# Nanobody variants against a PatA-like N-terminal domain

The surface this nanobody covers is a set of strands carrying both charged and nonpolar side chains, bordered by loops rich in glycine, threonine and proline. It belongs to a PatA-like N-terminal domain-containing protein from Actinomycetota. All structures and binding changes here come from computation, not from experiment.

Target: MAVNGRLDCFALGDVLQVLSLRRASGIVRISGDCAQGEIHLEAGAPVRAGTEGGQAGEDAFFLLLRNSSGEFTFHSQDDLSTTTEATEEAGTPMPRGTEITRRLDALLLQAAHMQTSAST

Starting nanobody: QVQLQESGGGLVQAGGSLRLSCVASGRTFFSDVMVWFRQAPGKERKFVAAIDYSVTEYAESVKGRFTISRDNAKNTVHLQMNSLKPEDTAVYYCHSENYFTKANYWGKGTQVTVSS

Predicted structure:
């Protein structure tokens, strides 16, 4: 089940906090005034992000949080799952710059600090 | 129906270049990790290159010679292969994996043959 809303009404940080409290898994797709992209959640935690402009990881996460208007859509993992067996192709090197490993609360605290530091 | 289709393979002399393409259809692969693998006759399938958004990774044997890129608007991934060697001879496979859902797909492969 997809859930959608407007960033004019709900700050993206607040949306992510609600999804985190629900321990939601899925993809938040964002089409905003600053950037378009995705944030991936596993059990309420951000684990990956990217923008259509090519930013990835925490850089993409913070860029997407700068949106002040536009739309978001959350697609839950249950709606996205086409269930495939994980391949036994162990040892494949994967790019590492797209992952997010810090907790949501730490990321949101940093985002708030970045906004206040700009005012000084 | 999701489908990956490789193209651009063929016969080339050592030192030459080829550009492989992988066109995806049936859905967008914007958020997928796209990977090139290759398999020489009688050998196991080996990693060549991967791209995730704009972040890339290469097998050591191809660094500096091969470049992976993607065009999200055309749902296409490319592998530019320069300074080809006979040891690069293999069937090259395009692979996609959604990081989140783990849905994954393989192309049918395209033959690259490098003659000395």

Numbering runs sequentially along each chain, without an antibody scheme. Every swap is in the binder, and each variant is compared with the reference, the best design so far. The first reference is the starting nanobody, whose position on the target is uncertain.

Variant 1. S31R+V55L is predicted to leave binding about the same. A long cation in CDR1 and a larger aliphatic group in CDR2 produce no reliable placement, and neither is kept.

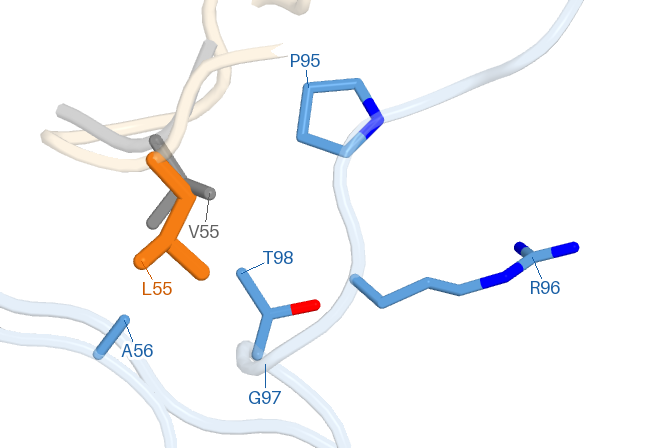
V55L near target A56, P95 and T98, with the old side chain gray, the new one orange and target residues blue. Dashes in these pictures mark polar contacts in a single prediction; the text counts only contacts that most of the models share.

Variant 2. Y53S+S54V, both in CDR2, is predicted to diminish binding. It removes an aromatic ring and adds a branched side chain next door, but with docking uncertain, no contact explains the loss.

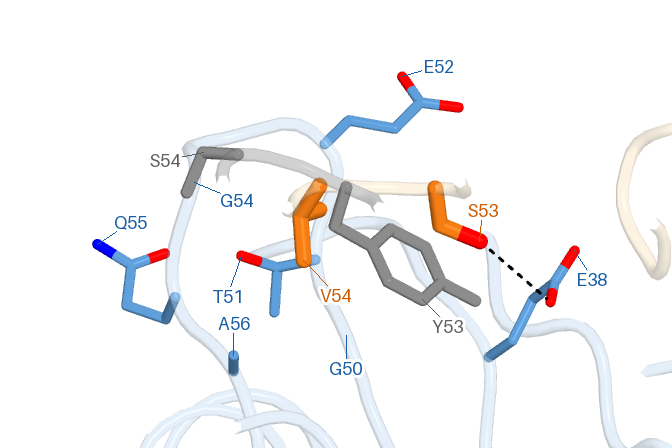
Y53S+S54V with target E38, G50, E52 and G54.

Variant 3. With F30Y+S54L, predicted binding hardly moves. An added hydroxyl in CDR1 and a leucine in CDR2 leave the pose unresolved.

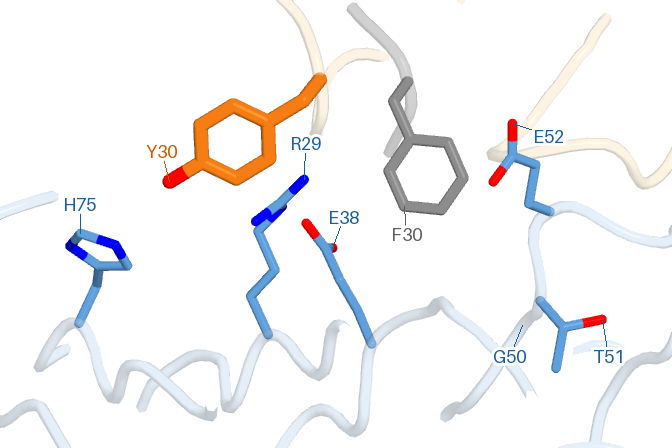
F30Y beside target R29, E38 and E52.

Variant 4. S31N+V33A has little predicted effect on the complex. These CDR1 swaps lengthen a polar side chain and trim a nonpolar one, and still no dependable pose appears.

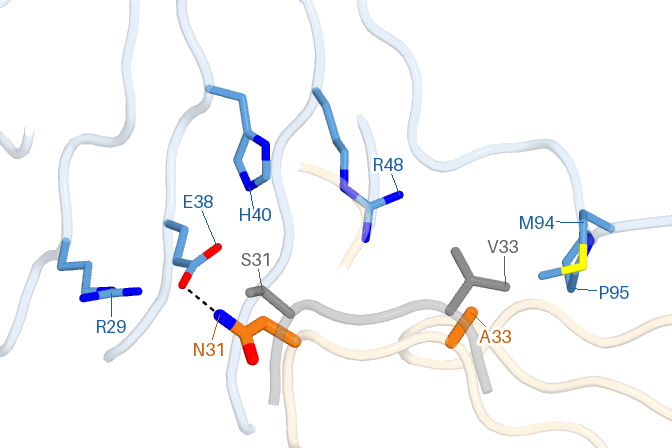
S31N+V33A with target E38, R48, M94 and P95.

Variant 5. D32R+F100H is predicted to be roughly neutral. Reversing a CDR1 charge and making a CDR3 ring more polar gives no trustworthy contacts to interpret.

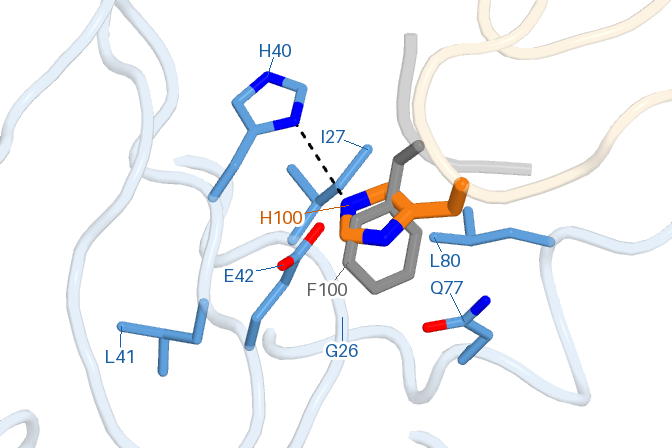
F100H near target I27, H40 and Q77.

Variant 6. For D32N+S54K, predicted binding is essentially unchanged. A pose does emerge, with binder K54 against target G54 and binder N32 making no lasting contact, but the starting nanobody remains the reference.

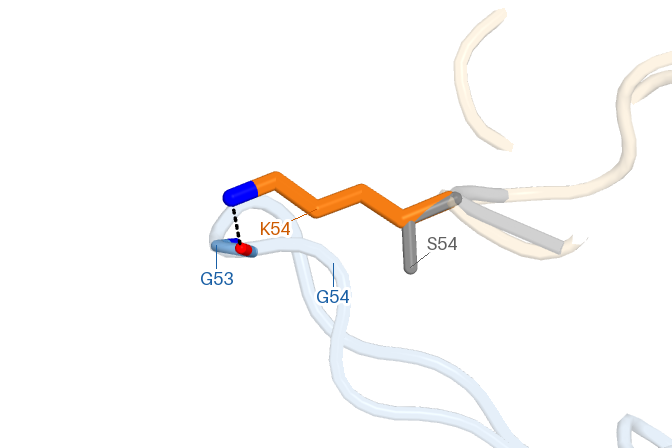
S54K next to target G53 and G54.

Variant 7. F100Y+N104Q is predicted to make little difference. Both CDR3 swaps are conservative, adding a hydroxyl and a methylene, and the docking stays uncertain.

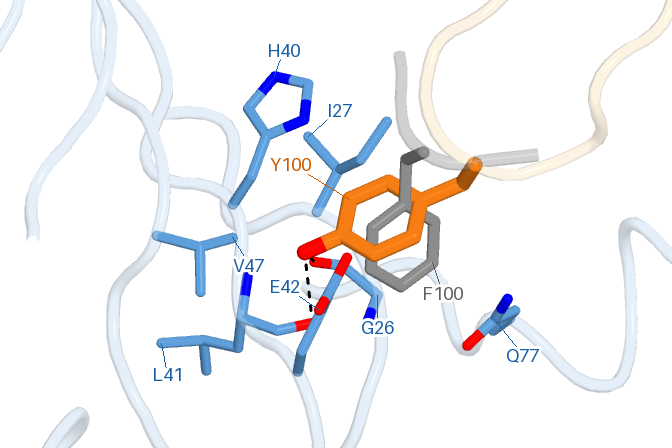
F100Y with target I27, H40 and Q77.

Variant 8. Y53S+N104Q is predicted to destabilize the complex. There is no reliable pose to consult. However, both losses so far share Y53S, while N104Q appears in a neutral variant, which suggests that the binder's tyrosine matters.

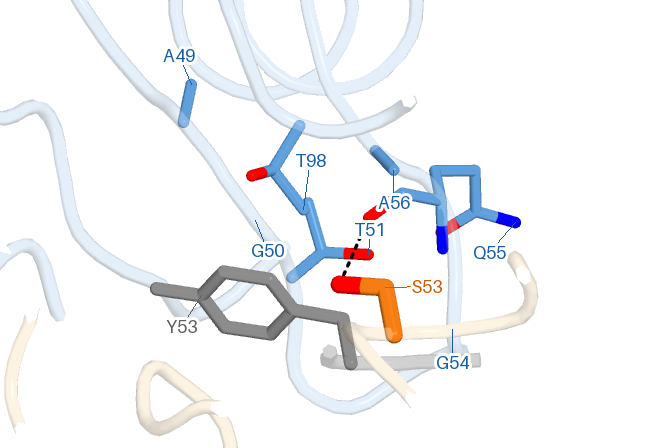
Y53S near target A49, G50, G54 and A56.

Variant 9. S54G+N98S is predicted to boost binding greatly. The nanobody now docks in a defined way, and its G54 forms a backbone-to-backbone hydrogen bond with target G54. Binder S98, in CDR3, has no persistent partner. Glycine may let the two loops approach closely or bend suitably, although the swaps are not tested apart. This becomes the reference.

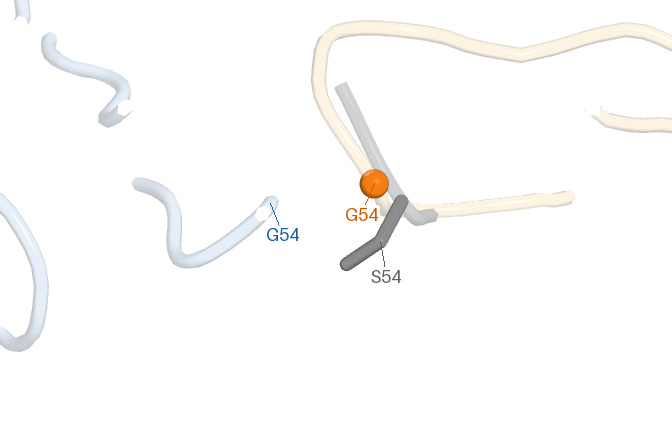
S54G opposite target G54.

Variant 10. E57K+E97F is predicted to stabilize the complex. In CDR2, binder E57 lies against target P95, whereas K57 reaches P93 as well, plausibly because lysine's long hydrocarbon stem suits proline rings. In CDR3, F97 only grazes target T83, where E97 has no regular contact.

The interface also shifts. Binder Y53 meets target G54, binder F100 meets target R29, and binder N72 hydrogen-bonds to the backbone of target E52. Binder S31 and Y53 lose hydrogen bonds to target R48, and binder Y99 leaves target V47. The gain cannot be assigned to one swap, and both pass into the new reference.

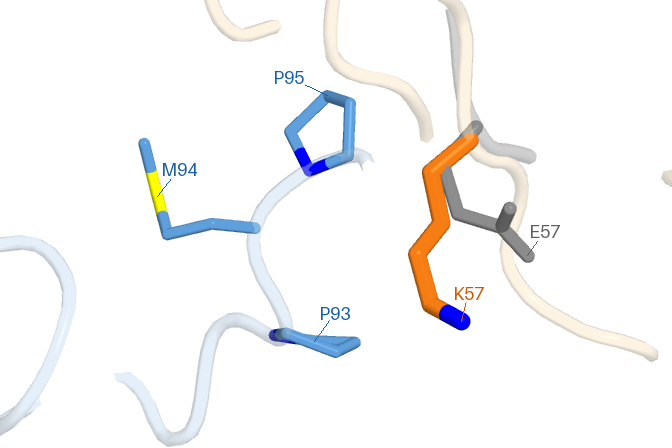
E57K alongside target P93, M94 and P95.

Variant 11. D52E+F100Y is predicted to diminish binding. Like D52, the binder's E52 in CDR2 forms a salt bridge with target R48 and rests on P95 and T98. Binder Y100 retains the phenylalanine's contacts with target I27, R29 and H75, but trades a backbone hydrogen bond to Q77 for packing and a hydrogen bond with E38. These contacts do not readily explain the loss, and the pair is dropped.

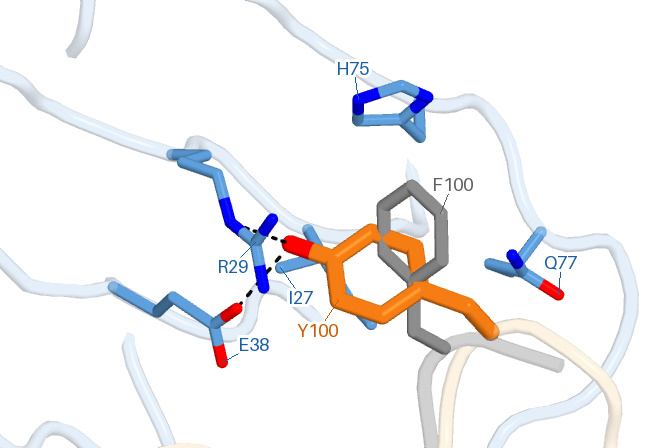
F100Y among target I27, R29, E38, H75 and Q77.

Variant 12. A large drop in binding is predicted for Y53P+Y99F. In the reference, binder Y53 hydrogen-bonds to target E38 and covers A49, G50, G54 and A56, while binder Y99 sits against target H40 and R48. The variant has no dependable pose. Proline removes both ring and hydroxyl and constrains the backbone, making it the likelier cause given the Y53S results, though Y99F may contribute.

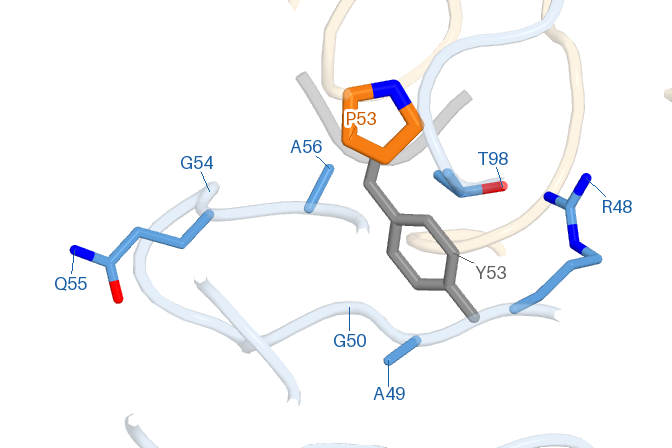
Y53P with target A49, G50, G54 and A56.

Variant 13. V55A+Y99M is predicted to destabilize the complex. Binder V55 nestles against target P95 and T98, but alanine only brushes that loop. Binder M99 retains target R48 and loses the tyrosine's contact with H40. The contacts gained by binder Y53, N72 and F100 in variant 10 also disappear, while binder T101 picks up target L80. Thinner packing at either swapped position could account for the decline.

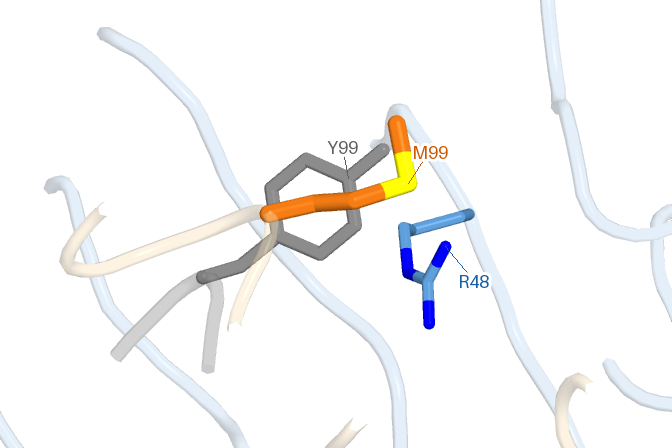
Y99M beside target R48, with the old binder laid onto the new pose.

Variant 14. D52Q+V55W is predicted to diminish binding sharply, and the docking becomes uncertain. Neutral glutamine cannot reproduce the salt bridge to target R48, and tryptophan may be too bulky for valine's place against target P95 and T98. Either could be responsible.

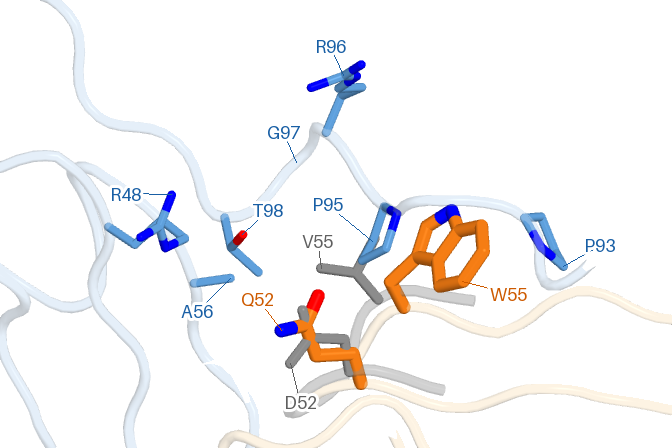
D52Q+V55W with target R48, P95, R96 and T98.

Variant 15. T28L+F97W is predicted to destabilize the complex severely. In CDR1, binder T28 skims target R29, while L28 has no stable contact. Binder W97 reaches target M94, and binder F100 and T101 gain neighbors. However, binder Y53 loses target G54, binder Y99 loses target H40, and the hydrogen bond from binder N72 goes. The larger side chains may shift the nanobody out of its preferred fit.

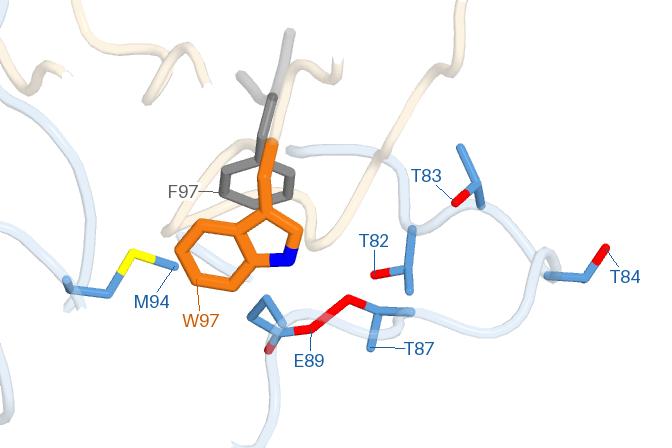
F97W near target T83, E89 and M94.

Variant 16. F100Y+K102E is predicted to boost binding. Binder Y100 again hydrogen-bonds to target E38 and keeps I27 and H75, giving up R29 and the backbone bond to Q77. Binder F30 now lies against target R29. In CDR3, the binder's K102 bonds to the backbone of target D79, whereas E102 hydrogen-bonds to target T82, whose hydroxyl suits a carboxylate. Since F100Y also appears in a neutral and a losing variant, the benefit may depend on K102E or on the combination. Both enter the reference.

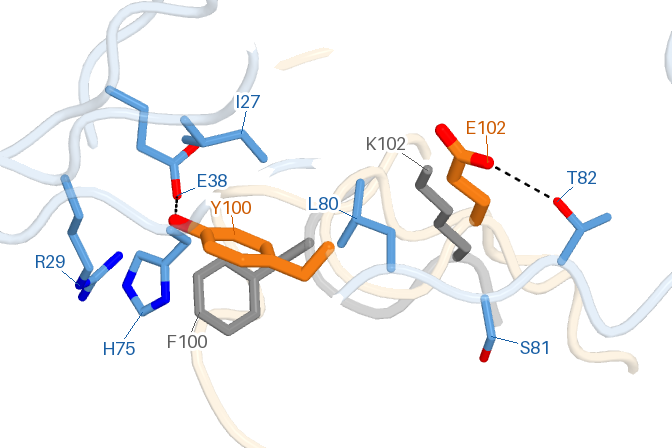
F100Y+K102E with target I27, E38, H75 and T82.

Variant 17. T28L+D52E is predicted to diminish binding greatly. Binder L28 now presses on target R29, while binder F30 loses target R29 and Q36, and framework F37 loses target T92. Binder E52 stays on target P95 and T98 and hydrogen-bonds to the latter, but the salt bridge with R48 is gone. A new bond from binder Y53 to target H40 does not make up for this. Glutamate loses here and in variant 11, where the bridge survives, so its extra length may fit poorly in either arrangement. T28L likewise appears only in losing variants.

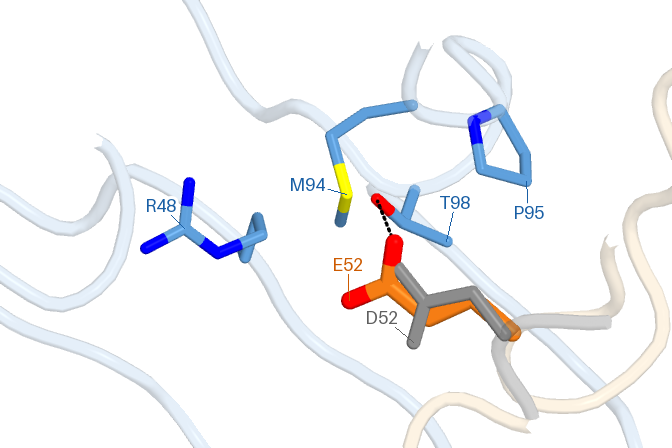
D52E with target R48, P95 and T98.

The best design is variant 16, carrying S54G+E57K+E97F+N98S+F100Y+K102E. It has a confidently modelled interface and is predicted to bind far better than the start.

Final nanobody: QVQLQESGGGLVQAGGSLRLSCVASGRTFFSDVMVWFRQAPGKERKFVAAIDYGVTKYAESVKGRFTISRDNAKNTVHLQMNSLKPEDTAVYYCHSFSYYTEANYWGKGTQVTVSS

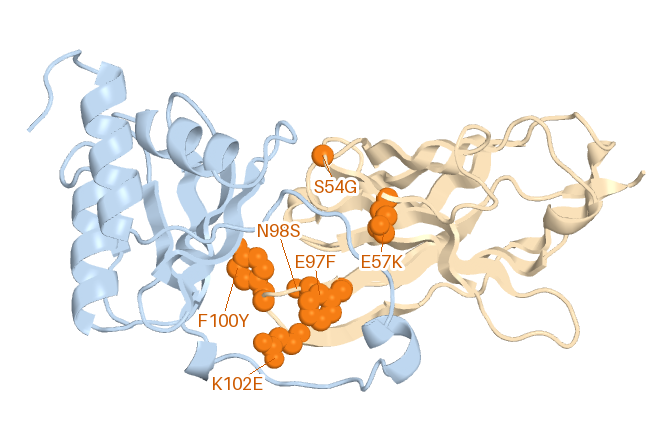
The final complex, with the target pale blue, the binder pale orange and side chains that differ from the start as orange spheres.

The predictions favor a closely fitted CDR2: a short acid at binder position 52 for target R48, tyrosine at 53 to cover target A49 and G50 and bond to E38, and glycine at 54 to meet the target backbone. The target's proline-bearing loop appears to suit hydrocarbon contact, supplied by binder V55 and K57 with support from V33, F47 and A50.

On the strands, the favored design uses aromatic rings: binder F30 across target R29 and E38, binder Y99 on target H40 and R48, and binder Y100 on target I27 and H75. Target E38 also takes hydrogen bonds from binder S31 and Y100, while binder E102 provides an acceptor for target T82.

Because every swap is tested in a pair, the cautions are inferences. The predictions disfavor removing the ring at binder position 53, lengthening or neutralizing D52, making V55 much smaller or larger, replacing Y99, and adding bulk at T28 or beyond phenylalanine at 97.